Engineer: The target is a predicted PIN-domain nuclease from Actinomycetes, a potential toxin-antitoxin system component.

Target sequence: MRFLADKNISVRLCDHLRAAGHDAVHVDHVGLYDAGDADLLEHARFDQRVVVSAFTDFGLLLAAQRSYGPSVLLTREISVAPAAVLADYFLAHLDLVAHDLRQGAIVAFGAHGIRVRRLPLG

Starting nanobody, numbered sequentially along the chain: QVQLVESGGGLVQAGDSLRLSCAASGRTSSIFFLAWFRQAPGKEREFVAAIRWSTGKTYYADSVRGRFTISKDNAKNTVNLRMNSLKSEDTAIYYCAALLPLPIVDDDDNFKSFYWGQGTQVTVSS

Predicted structure:
């Protein structure tokens, strides 16, 4: 799967995603570190990437635009675990939501479970 | 619900070994990770070791790699931490933690993915 990781995502998490066979890029490595949220979404839509982020601001932007994409994966970091453990944990659950992410969705991995919201938001 | 009870803490000398145990009870059949964390006085809680329950894959913090060994006993739903070559910087409260798989849920589910034990003190004197 193709990912674009926001600046609030560890570059080490991207390394683990790539090691698992995913096409993951970090904003730091593609000249988007200072990009605003709207510009990040536009780049991800153009480049057909799922945005990976720890924040929910993308949901408001996608709702306002009534957009069908890009899909967003919110990691809602479990702050006490290292990147390798978090990556293994999230990669093990990625297959549960891969279809939704390919079709257009906001998916949140959080302490209380996985929430899926299909795009466009109402 | 998952309950975690740590045991095996105590006072030891630098260079000694110690074994911690964590017994899990409740809805333990779905545990994803069992882990050890520790918190030294004046510091934030830090990761020590984890074991993925289904595969037995282990993870270690760099500060303990080669000295500590995490292992599991599926029949007893326990995880052990064997701590060899203990140093004064290993002095901390050691917490057991359980991380459960994430189900797909709506907002009004009372699911919790992370559970903590009450901790056991390990003190390493020079």
């Amino acid at each position: 799967m193709r990912f674009l990781a926001d600046k609030n995502i560890s570059v080490r998490l991207c390394d683990h995603l790539r090691a698992a066979g995913h096409d993951a890029v970090h904003v730091d490595h593609v000249g988007l570190y200072d990009a605003g949220d709207a510009d990040l979404l536009e780049h991800a839509r153009f480049d057909q990437r799922v945005v990976v982020s720890a924040f929910t601001d993308f949901g408001l932007l996608l709702a306002a635009q009534r957009s069908y994409g890009p899909s967003v994966l919110l990691t809602r970091e479990i702050s006490v675990a290292p990147a390798a453990v978090l990556a293994d944990y999230f990669l093990a659950h990625l297959d549960l939501v891969a279809h939704d992410l390919r079709q257009g969705a906001i998916v949140a991995f959080g302490a209380h479970g996985i929430r899926v919201r299909r795009l466009p938001l109402g | 619900q998952v309950q975690l009870v740590e045991s095996g803490g105590g006072l030891v000398q630098a260079g000694d070994s110690l074994r911690l145990s964590c017994a899990a009870s409740g809805r333990t059949s779905s545990i994803f990770f069992l882990a050890w964390f520790r918190q030294a006085p004046g510091k934030e809680r830090e990761f020590v070791a984890a074991i993925r329950w289904s595969t037995g894959k282990t993870y270690y913090a760099d500060s303990v790699r080669g000295r500590f060994t995490i292992s599991k006993d599926n029949a007893k739903n326990t995880v052990n931490l064997r701590m060899n070559s203990l140093k004064s910087e290993d002095t901390a409260i050691y917490y057991c933690a359980a991380l459960l798989p994430l189900p797909i849920v709506d907002d009004d589910d009372n699911f919790k993915s992370f559970y903590w034990g009450q901790g056991t003190q390990v003190t390493v004197s020079s």

Analyst: All structures and effects here come from comparing computed models of the complex, not from measurement.

Engineer: The first trial changes the binder's Arg52 to Asn and Leu99 to Tyr. What happens?

Analyst: It ranks level with the start, which remains the working design. In CDR2, Asn52 loses arginine's salt bridge to target Asp88, but binder Lys57 forms one instead, which may compensate. In CDR3, Tyr99 keeps leucine's contact with target Tyr89 but not with Ile78.

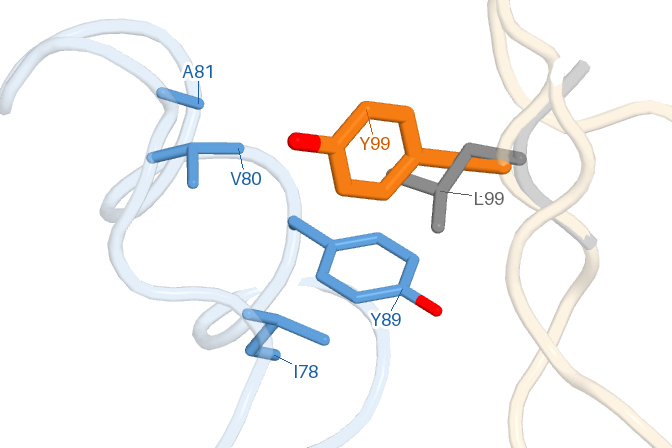
Leu99 to Tyr beside target Ile78, Val80 and Tyr89, with the old side chain gray, the new one orange and target residues blue. In every panel, a dashed line is a polar contact in that particular model; the text counts only contacts that most of the models share.

Engineer: What about Asp106 to Ser with Phe114 to Val, both in CDR3?

Analyst: The predicted effect is positive, and both mutations enter the working design. Asp106 only grazed target Arg115, and Phe114 lay against target Ile78. Neither replacement holds a steady contact, so the contacts don't explain the gain, and neither mutation can take the credit alone.

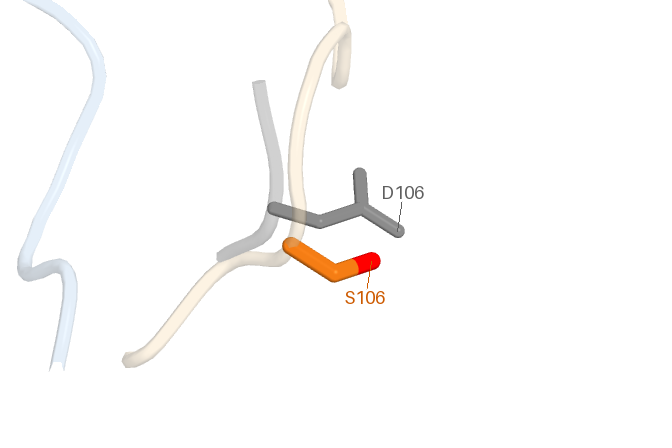
Asp106 to Ser, with no target residue near enough to be drawn.

Engineer: And Phe32 to Trp together with Arg52 to Leu?

Analyst: That pair underperforms badly in silico and is dropped. Phe32, in CDR1, rested against Tyr89 and Ala92 on a target helix, while Arg52 paired with Asp88. The mutant has no reliable modelled placement, so its contacts can't be read. Since the first trial tolerated losing Arg52, tryptophan's bulk is a plausible suspect, but leucine could also be responsible.

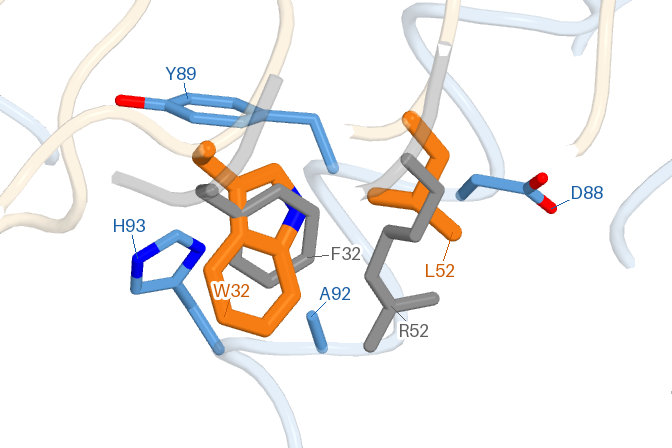
Phe32 to Trp and Arg52 to Leu, with target Asp88, Tyr89, Ala92 and His93.

Engineer: How does Pro103 to Arg in CDR3 fare?

Analyst: It ranks higher and is carried forward. Both residues form a backbone hydrogen bond with Ile114 on a target strand. The differences lie elsewhere: binder Ile104 reaches target Val116, Ser113 bonds to the backbone of target Gly110, and Val114 meets target Ala111. Arg52's salt bridge and Phe111's backbone bond to target His112 are among the losses. Removing the rigid proline may let the loop settle better along the strand.

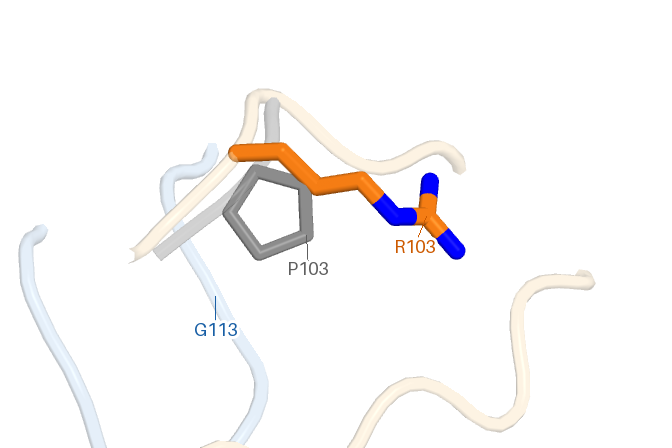
Pro103 to Arg near target Gly113.

Engineer: Staying in CDR3, what does Phe111 to Leu do?

Analyst: Predicted affinity is far lower, so Phe111 stays. Its ring covered His112 and Gly113 in a target loop, whereas leucine only brushes His112. Binder Ser113 also loses its bond to target Gly110. Glycine leaves the backbone exposed, and a flat ring probably lies against that surface better than a branched chain.

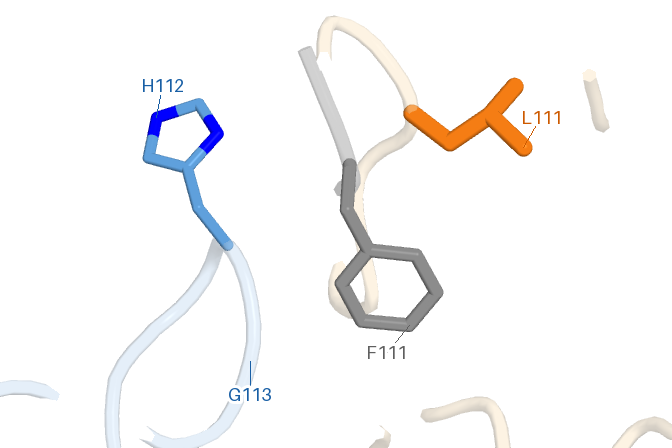
Phe111 to Leu beside target His112 and Gly113.

Engineer: And the binder's nearby Ser113 to Leu?

Analyst: It ranks lower and isn't kept. Serine's hydroxyl hydrogen-bonded to the backbone of target Gly110 and Ala111. Leucine retains the backbone-to-backbone bond with Ala111 and leans against it, but has no hydroxyl to offer. That loss likely outweighs the contacts regained with target Asp88 elsewhere.

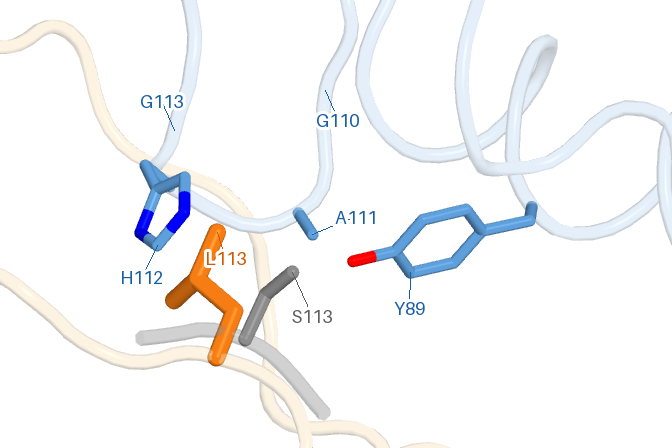
Ser113 to Leu, with target Tyr89 and the stretch from Gly110 to Gly113.

Engineer: Suppose CDR3 takes Leu100 to Tyr and Phe111 to Gln.

Analyst: The predicted effect is strongly negative, and the working design stands. Tyr100 preserves the backbone hydrogen bond to target Tyr89. Gln111, however, hardly reaches target His112 and leaves Gly113, while binder Ser113 loses its side-chain bonds to the target loop. This resembles the leucine result at 111, pointing to the missing ring, though Tyr100 may contribute.

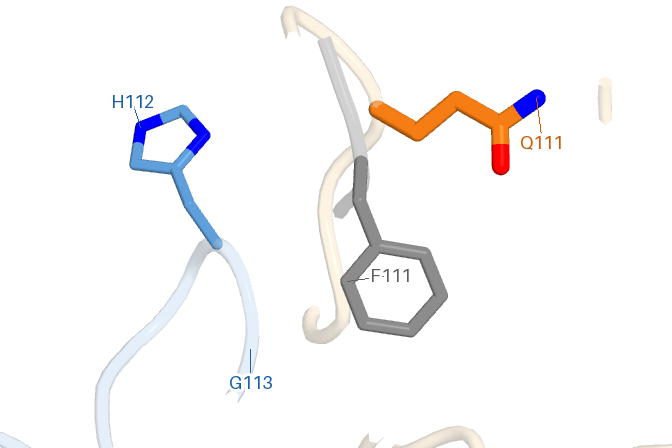
Phe111 to Gln beside target His112 and Gly113.

Engineer: What comes of Phe111 to Thr with Ser113 to Trp?

Analyst: It ranks far lower and is set aside. Thr111 trades the ring's packing for a backbone hydrogen bond to target His112. Trp113 spreads across target Ile78, Tyr89, Ala111 and His112 and still bonds to the loop's backbone, while framework Phe47 loses target Val85. The broader contact apparently can't replace the ring at 111, although tryptophan might itself disturb the fit.

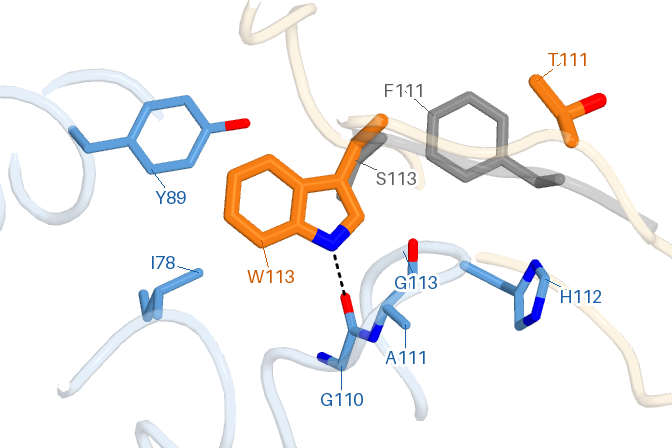
Ser113 to Trp and Phe111 to Thr, with target Ile78, Tyr89 and Gly110 through Gly113.

Engineer: What about Phe111 to Tyr?

Analyst: Predicted affinity is essentially unchanged, and the working design keeps phenylalanine. Tyrosine still covers target Gly113, with a backbone hydrogen bond to His112 in place of the packing there. Of the replacements tried at 111, only the aromatic one holds its rank, which suggests that the ring is what matters.

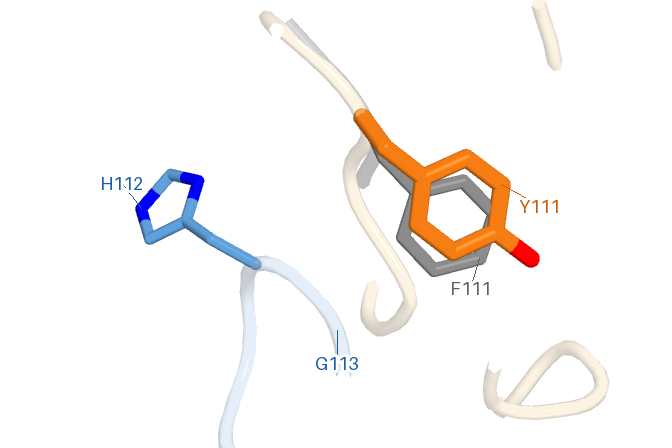
Phe111 to Tyr beside target His112 and Gly113.

Engineer: How do Tyr59 to Leu in CDR2 and Asp107 to Glu in CDR3 do together?

Analyst: They underperform in silico and aren't adopted. Leu59 keeps tyrosine's contacts with target Ala84 and Val85 but loses the hydrogen bond to Asp88. Glu107 has aspartate's charge, yet the longer side chain gives up the salt bridge and only skims target Arg115. Binder Phe33 also leaves target Tyr89. Any of these losses could matter, and the return of Arg52's salt bridge doesn't offset them.

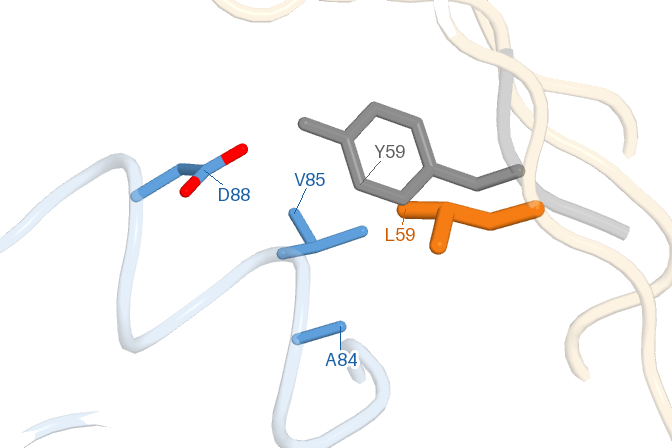
Tyr59 to Leu, with target Ala84, Val85 and Asp88.

Engineer: What is the effect of Pro101 to Arg in CDR3?

Analyst: It outperforms the working design in silico and takes its place. Proline and arginine both make only glancing contact with target His93, and binder Leu102 loses its contact with target Gly113, so the contacts don't account for the improvement. Greater backbone freedom or the added positive charge might help, but that is conjecture.

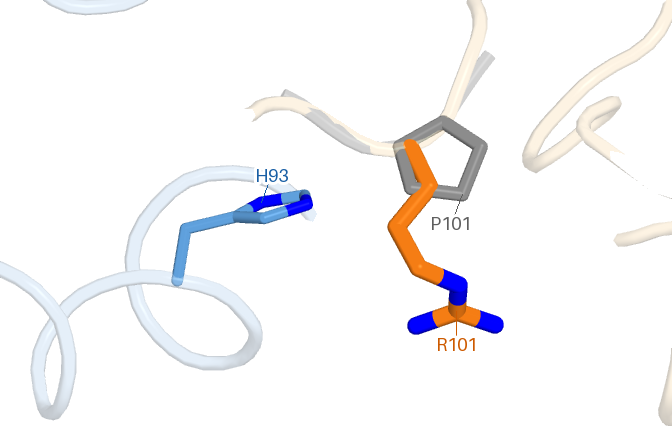
Pro101 to Arg near target His93.

Engineer: Back in CDR1, what about Phe32 to Lys?

Analyst: That ranks much lower, so Phe32 remains. Lysine still touches target Tyr89 but loses Ala92, and it forms no salt bridge with nearby Asp88. A flexible, charged chain seems a poor substitute for a ring on this largely nonpolar patch of helix.

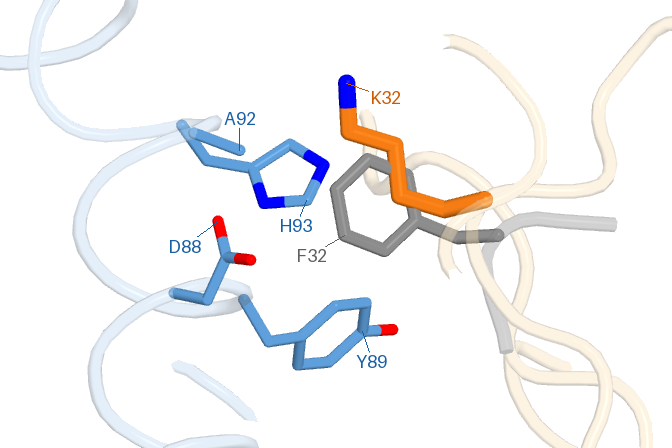
Phe32 to Lys, with target Asp88, Tyr89, Ala92 and His93.

Engineer: And Leu100 to Val?

Analyst: The predicted effect is neutral, and leucine is retained. Either residue bonds to target Tyr89 through its own backbone, which probably explains the tolerance. New hydrogen bonds from binder Ser106 to target Arg115 and from binder Ser113 to target Gly113 bring no clear benefit.

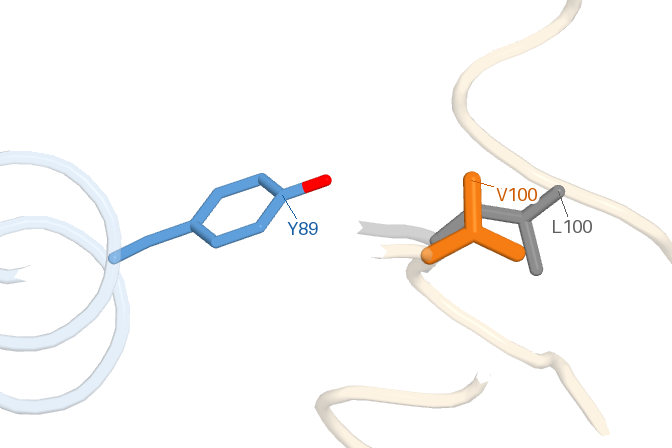
Leu100 to Val near target Tyr89.

Engineer: What happens with Ile104 to Arg and Val105 to Ser in CDR3?

Analyst: Predicted affinity is lower, and neither is kept. Ile104 nestled among target Val97, Ile114 and Val116; arginine instead forms a salt bridge with target Asp100 and a hydrogen bond to the backbone of Leu96. Ser105 loses valine's contact with target Gly113 and its backbone bond to Ile114. The new polar contacts seem not to repay the lost hydrophobic packing and strand pairing, though the two mutations can't be separated.

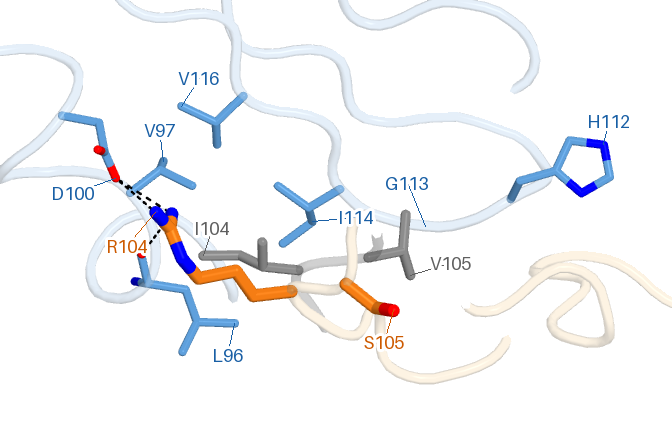
Ile104 to Arg and Val105 to Ser, with target residues including Leu96, Val97, Asp100, Gly113, Ile114 and Val116.

Engineer: And Leu99 to Phe?

Analyst: It ranks about the same, leaving the working design unchanged. Phenylalanine sits against target Tyr89 just as leucine does. Together with the earlier tyrosine variant, this suggests that the position accepts a ring but gains little from it.

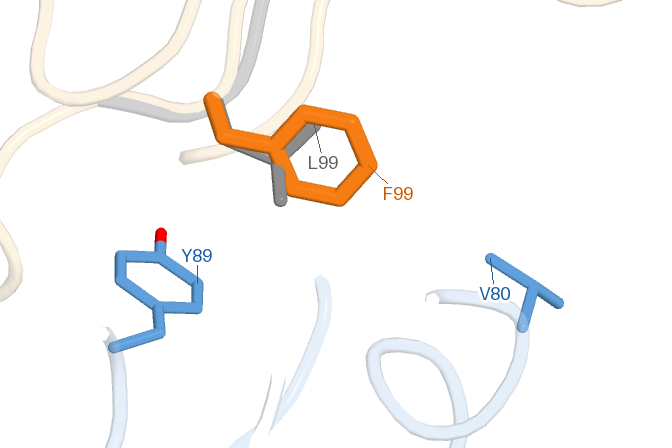
Leu99 to Phe, with target Val80 and Tyr89.

Engineer: Which design is best overall?

Analyst: The one carrying Pro101 to Arg, Pro103 to Arg, Asp106 to Ser and Phe114 to Val. It ranks far higher than the start, and its interface is modelled with confidence.

Its sequence is: QVQLVESGGGLVQAGDSLRLSCAASGRTSSIFFLAWFRQAPGKEREFVAAIRWSTGKTYYADSVRGRFTISKDNAKNTVNLRMNSLKSEDTAIYYCAALLRLRIVSDDDNFKSVYWGQGTQVTVSS

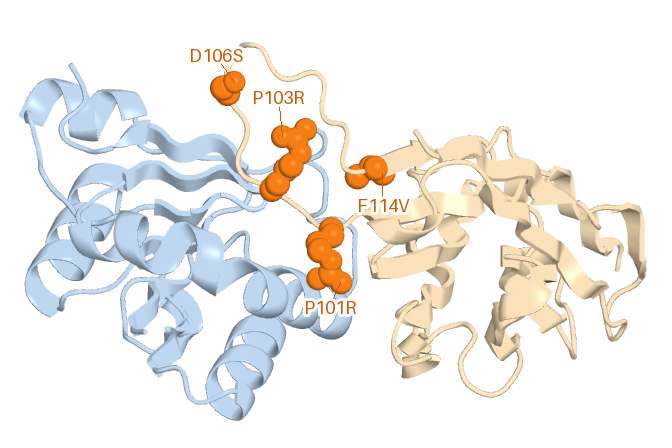
The final complex, with the target pale blue, the binder pale orange and the side chains that differ from the start as orange spheres.

Engineer: So what does this target want from a binder?

Analyst: The predictions favor covering both its helical face and the neighboring strand and loop. On the helix, they favor binder Phe32 against target Tyr89 and Ala92, with Phe33 alongside and Tyr59 hydrogen-bonding to Asp88. Lys57 supplies the salt bridge there in the final model, so Arg52's appears dispensable. Framework Phe37 and Phe47 cover target Val80, Pro82 and Val85, and Leu102 spans helix and strand, though these positions are untested.

In CDR3, they favor backbone pairing from 103 and 105 to target Ile114, hydrophobic residues at 104 and 105, an aromatic ring at 111 over target His112 and Gly113, and serine at 113 to bond with the loop's backbone. Arginine is preferred to proline at 101 and 103, while 99 and 100 tolerate the conservative swaps tried. The predictions argue against losing the ring at 32 or 111, putting leucine at 113, or trading hydrophobic packing along the strand for polar contacts.